A binder for this site on a bacterial HEPN domain-containing protein must meet two chemical demands at once. An exposed strand offers backbone groups that need hydrogen-bonding partners, while the helices and loops beside it mix greasy side chains with polar ones, which are costly to bury unpaired. All structures and outcomes described here were predicted by a model and may not reflect real binding.

Target sequence: MPRIVSPSAAESFLFAAQGLFDGAEALEAPSSRQPLACAFLSAQALECTLKAFLSHSGMDQRQLKSIGHNLEKLWTQAASAGLVVSEHPPHWCSMLNSAHDKPYYYRYPMGLNGMVFPPLGSVISGLKNVLIQVNTVVRGEA

Starting minibinder, 85 residues: MSELEKALEKLAKLIEIIKELIEAKESGDEEKIKEMEKALKSFYGVKEYGGGIVVITGPPSLENLKFLYKKLKLLYEMVKEMAEQ

In the starting design, the binder's second strand paired with the target's strand at Met115 and Phe117, and its third helix lay across the neighbouring surface. Each variant added a mutation to the incumbent, the best design up to that point.

## Variant 1: K25Y

K25Y left predicted binding to the target where it was. Position 25 lay in the binder's first helix, where neither lysine nor tyrosine made a lasting contact with the target, so the new ring presumably had nothing to act on. The starting design remained the incumbent.

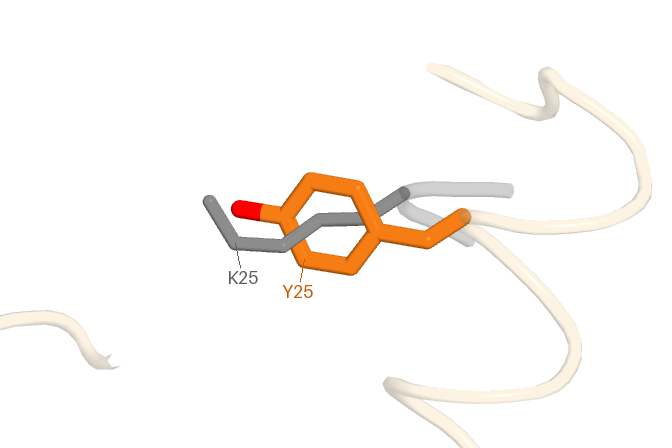
K25Y, with the old side chain in gray and the new in orange; target residues, blue in close-ups, are too distant to be drawn here. These views use one predicted model apiece and draw its polar contacts as dashes; the discussion ignores those that don't recur across predictions.

## Variant 2: F67L

F67L left modelled binding essentially unchanged and was not kept. In the binder's third helix, leucine rested against the target's Tyr105 as phenylalanine had, suggesting that this contact did not require an aromatic ring. Nearby, the binder's strand and loop rearranged their hydrogen bonds to the target's Asn113 and Gly114 without net benefit.

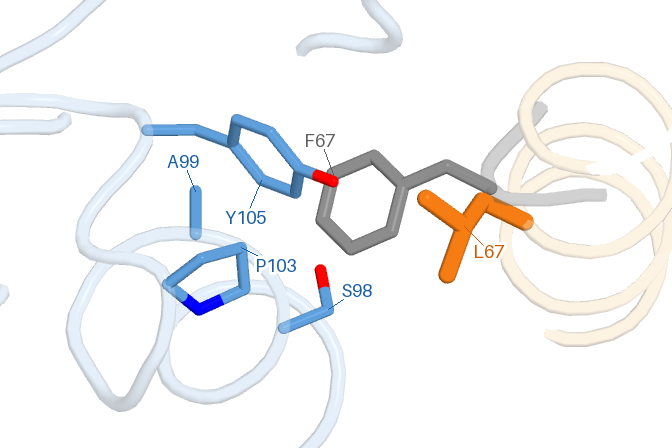
F67L beside the target's Ser98, Ala99, Pro103 and Tyr105.

## Variant 3: E77Y

In the presence of E77Y, predicted binding appeared unaffected. Tyrosine lay against the target's His91, as the third-helix glutamate had. The binder's Glu48 lost its salt bridge to the target's Arg33, and its Glu63 lost a hydrogen bond to the target's Tyr105, with no evident overall cost. Glu77 was retained.

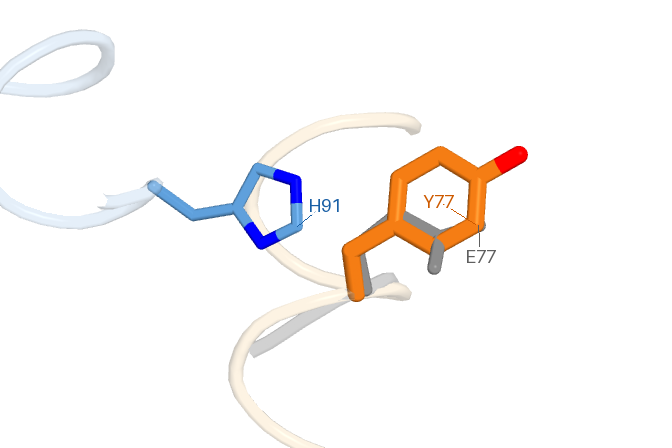
E77Y beside the target's His91.

## Variant 4: L74S

Computed binding deteriorated after L74S, and the mutation was discarded. Leucine, in the binder's third helix, had covered the target's Ser94 and Met95, whereas serine reached only Met95. The binder's Met78 also lost touch with Met95. Serine was probably too small to fill this part of the interface, and it is less inclined than leucine to form a helix.

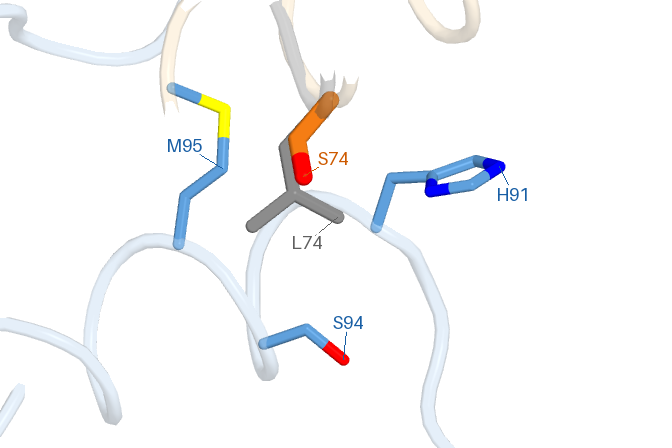
L74S beside the target's His91, Ser94 and Met95.

## Variant 5: F67Y

F67Y seemed inconsequential for predicted binding. The ring still met the target's Tyr105, but the added hydroxyl found no steady partner, and the binder's Glu63 no longer bonded to Tyr105. Together with F67L, this suggested that several bulky side chains could serve here. Phe67 stayed.

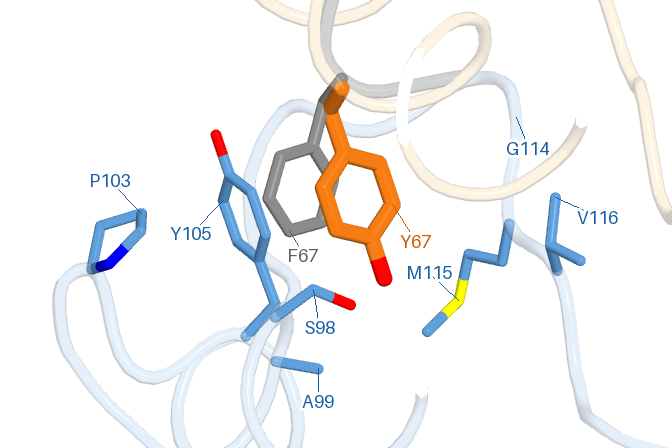
F67Y among target residues including Ser98, Ala99, Tyr105 and Met115.

## Variant 6: G58Y

With G58Y, the modelled complex seemed just as tightly bound. Glycine, in the loop after the binder's second strand, only grazed the target's Asn113, and the much larger tyrosine did no more. Hydrogen bonds shifted elsewhere, including those from the binder's Thr57 to Asn113, but brought no overall advantage, and the incumbent stood.

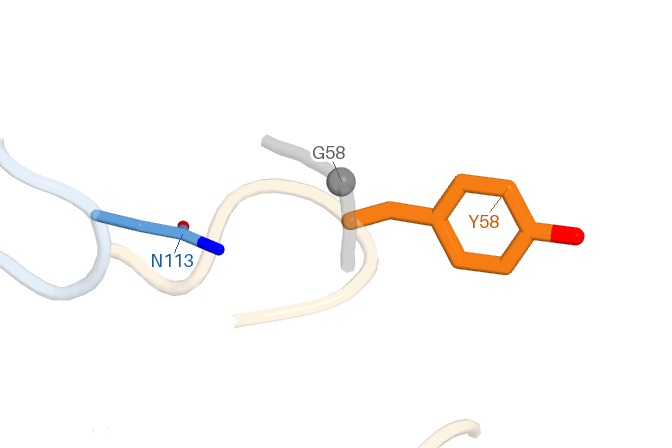
G58Y near the target's Asn113.

## Variant 7: V55F

V55F did not appreciably shift predicted binding and was set aside. Both residues at this position in the binder's second strand bonded to the target's Met115 through the backbone. Such pairing can accommodate many side chains, which may explain the indifference to a large ring. Contacts around the target's Asn113 were reshuffled, also to no net effect.

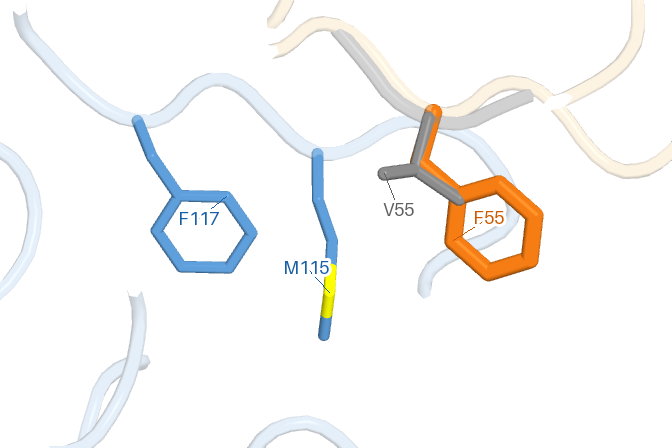
V55F beside the target's Met115 and Phe117.

## Variant 8: K71F

K71F left the expected strength of binding unchanged. Lysine, in the binder's third helix, had lain against the target's Met95 and Val116 and hydrogen-bonded to the Val116 backbone. Phenylalanine gave up that bond but extended the packing to Ser98 and Ala99, while the binder's Leu75 lost contact with Val116. The gains and losses may have cancelled, and the mutation was not adopted.

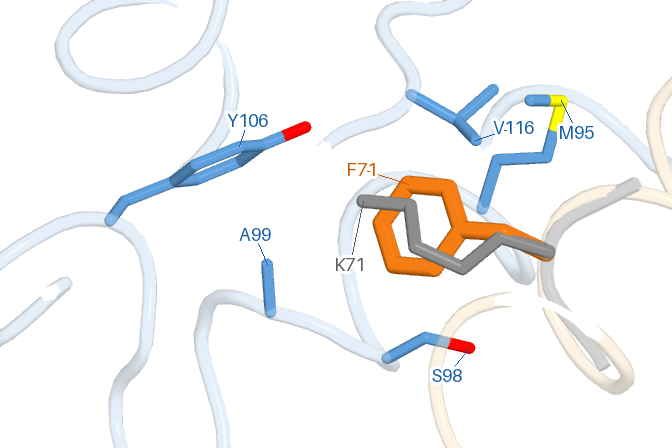
K71F among the target's Met95, Ser98, Ala99, Tyr106 and Val116.

## Variant 9: E77F

With E77F present, computed binding appeared unaffected, so glutamate was again retained. Phenylalanine leaned on the target's His91 as glutamate and tyrosine had, implying that neither charge nor aromaticity mattered much here. The binder's Glu48 once more lost its salt bridge without apparent penalty.

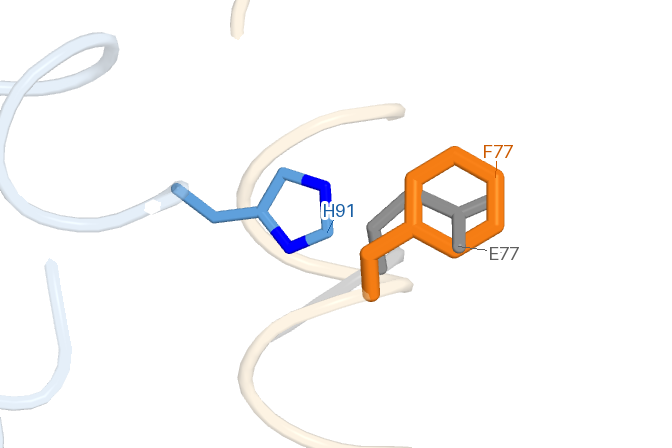
E77F beside the target's His91.

## Variant 10: L68V

Predicted binding remained comparable after L68V. Leucine reached from the binder's third helix to the target's Gly114 and Met115, and the shorter valine reached only Gly114. The Met115 contact thus seemed dispensable at this position, but the smaller residue offered no advantage and Leu68 stayed.

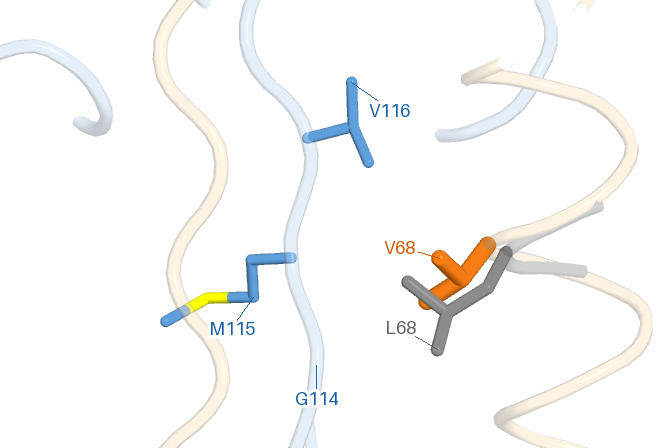
L68V beside the target's Gly114, Met115 and Val116.

## Variant 11: L74H

L74H seemed favorable to predicted binding and became the incumbent. Histidine kept leucine's contacts with the target's Ser94 and Met95, and it also packed against and hydrogen-bonded to the target's His91. An imidazole ring supplies both bulk and polar nitrogens, which plausibly suited this partly polar patch where serine had been too short.

Elsewhere, the binder's Glu63 let go of Tyr105, its Leu75 of Val116 and its Met78 of Met95. That last loss had also accompanied L74S, so it was unlikely to explain the serine result by itself.

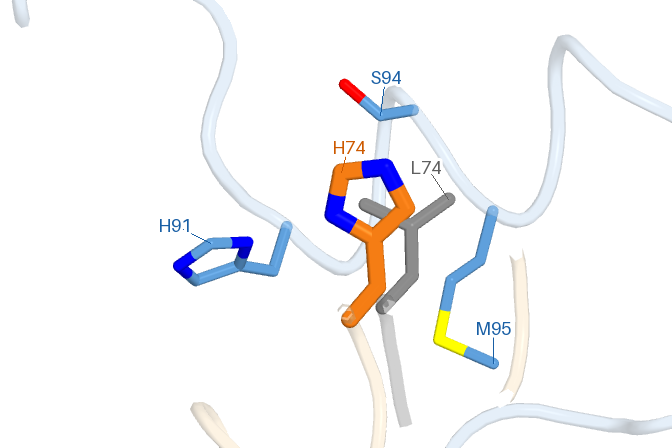
L74H beside the target's His91, Ser94 and Met95.

## Variant 12: V55I

With V55I added to the His74 design, the modelled complex seemed no more or less tightly bound. The backbone pairing with the target's Met115 persisted, and the extra carbon gained no contact. As with V55F, the main chain appeared to do the work, and valine was kept.

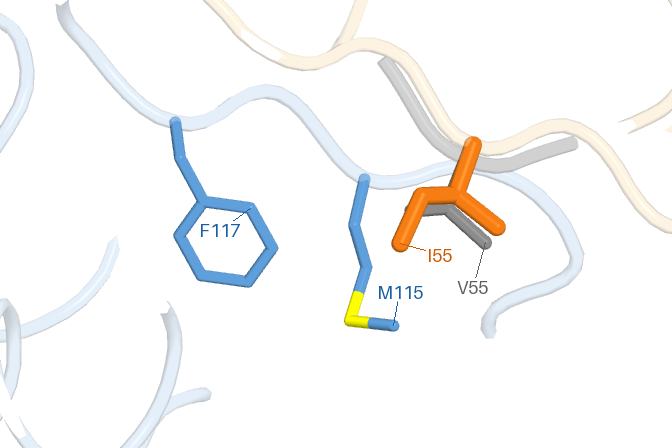
V55I beside the target's Met115 and Phe117.

## Variant 13: K71N

K71N shifted predicted binding favorably and was carried forward with L74H. In the incumbent, lysine had touched the target's Met95, Ser98 and Val116 and bonded to the backbone of Met95 and Val116. Asparagine instead hydrogen-bonded to Ser98 while still touching Val116. The binder's Phe67 gained contact with the target's Met115, and its Leu75 returned to Val116.

A short, neutral amide may have paired with the serine at less cost than burying a flexible, charged lysine, while letting its neighbours settle. Phenylalanine, tried before His74 was present, had also removed the charge without benefit, so neutrality alone was probably not enough.

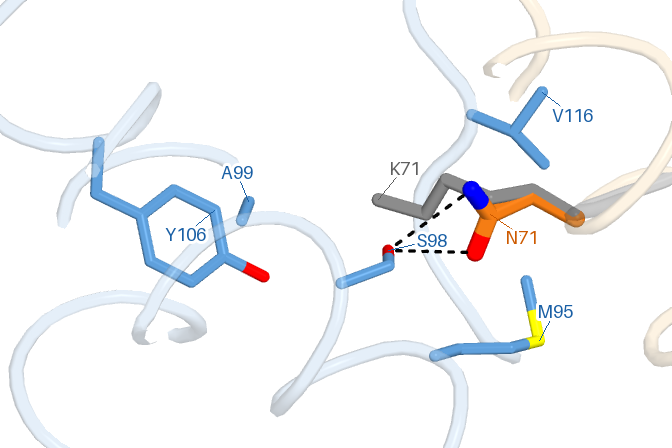
K71N among the target's Met95, Ser98, Ala99, Tyr106 and Val116.

## Variant 14: G58Q

G58Q left computed binding to the target unchanged. Glutamine settled against the target's Asn113, which glycine had only brushed, while the binder's Leu75 lost its contact with Val116. Neither side chain tried at this loop position had helped, and glycine remained.

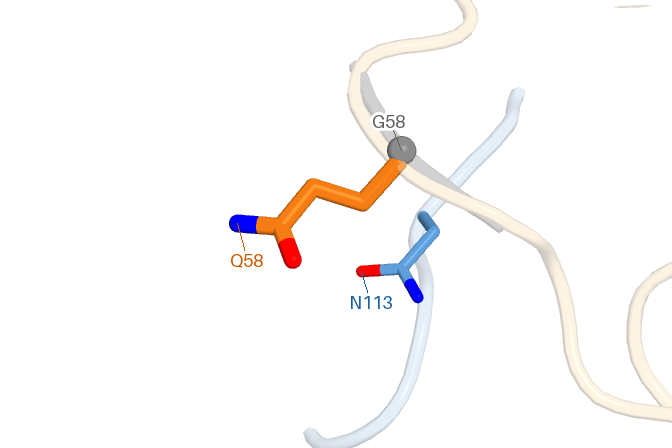
G58Q beside the target's Asn113.

## Variant 15: V54I

In the presence of V54I, modelled binding appeared much the same. Isoleucine in the binder's second strand packed against the target's Val116 just as valine had, and the binder's Leu75 again slipped off that residue. Valine apparently provided enough nonpolar surface already and was retained.

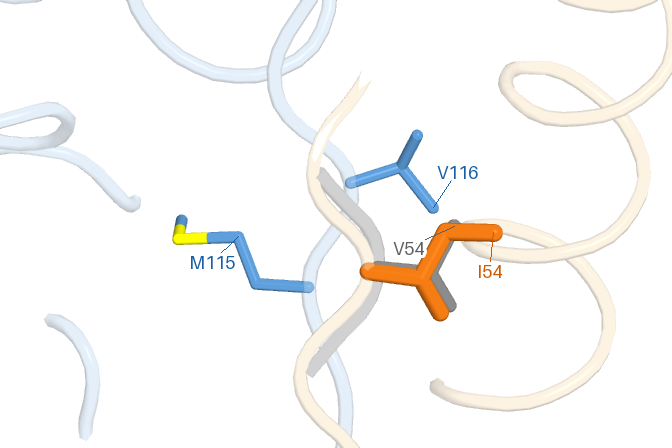
V54I beside the target's Met115 and Val116.

## Variant 16: N64I

After N64I, predicted binding remained comparable. Asparagine, early in the binder's third helix, had touched the target's Leu112 and Gly114 and bonded to the backbone of Asn113 and Gly114. Isoleucine could not make those bonds, but it packed against Tyr105 and Leu112, and the binder's Phe67 also reached Leu112. Nonpolar contact seemingly compensated for the polar bonds without surpassing them, so Asn64 stayed.

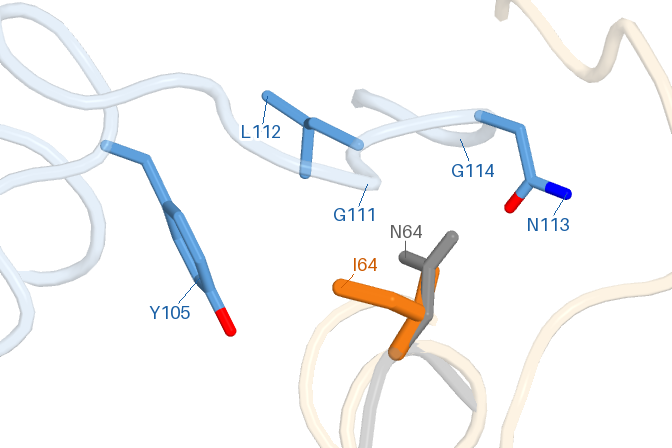
N64I among the target's Tyr105, Gly111, Leu112, Asn113 and Gly114.

## Variant 17: E77Y

E77Y, now placed alongside His74 and Asn71, again seemed inconsequential for predicted binding. Tyrosine simply took over glutamate's contact with the target's His91. Even with the binder's His74 engaging the same residue, an aromatic ring here added nothing evident, and it was not kept.

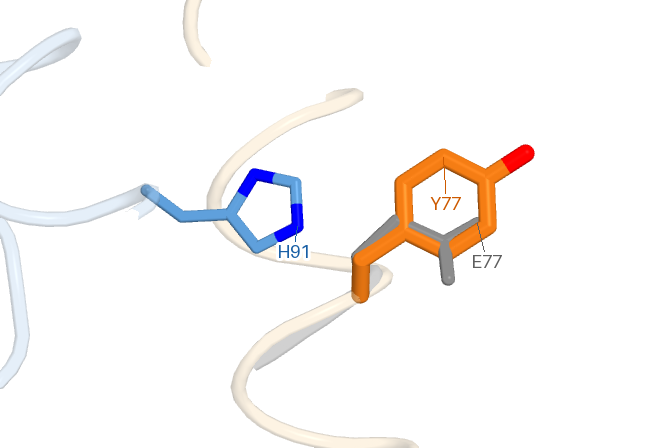
E77Y beside the target's His91.

## Variant 18: E63N

With E63N, the computed complex seemed just as tightly bound. Glutamate, early in the binder's third helix, had regained its hydrogen bond to the target's Tyr105 in the incumbent, whereas the shorter asparagine held no steady contact. That bond had come and gone in other variants and probably contributed little. The incumbent was unchanged.

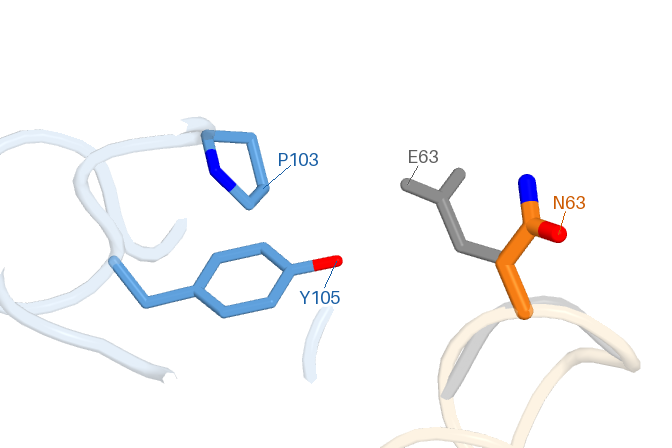
E63N near the target's Pro103 and Tyr105.

## The resulting design

The best design overall carried L74H and K71N. Its predicted binding was far better than that of the starting design, and its interface was modelled with confidence.

Final sequence: MSELEKALEKLAKLIEIIKELIEAKESGDEEKIKEMEKALKSFYGVKEYGGGIVVITGPPSLENLKFLYKNLKHLYEMVKEMAEQ

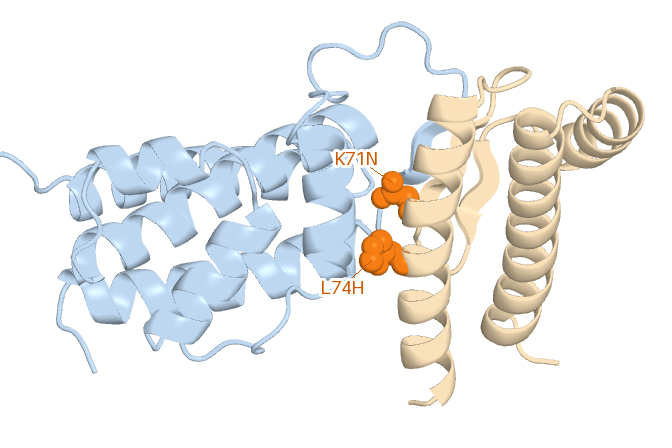
The whole final complex, with the target in pale blue, the binder in pale orange and the side chains changed by K71N and L74H as orange spheres.

## What the target asks of a binder

The predictions favor a binder that pairs a strand with the target's strand and lays a helix beside it. The binder's Ile53 and Val55 supplied backbone bonds to the target's Phe117 and Met115, and its Thr57 and Pro59 continued the pairing at Asn113. Nonpolar side chains covered the adjoining surface: the binder's Ile53 met Pro35 and Phe117, its Val54, Leu72 and Leu75 met Val116, and its Met78 and Met82 met Pro119. Of these, only Val54 was varied, so the importance of the others is inferred from structure alone.

The clearest predicted preferences were for polar side chains of suitable reach facing the target's helix. Position 74 favored histidine, which covered Ser94 and Met95 while bonding to His91, and position 71 favored asparagine, which bonded to Ser98. Position 67 accepted any of the bulky residues tried against Tyr105, and position 64 accepted either asparagine or isoleucine.

The predictions argue against shrinking position 74 to serine. They also give no reason to add bulk at positions 25, 54, 55, 58 or 77, or to design around the dispensable polar contacts of the binder's Glu48 and Glu63.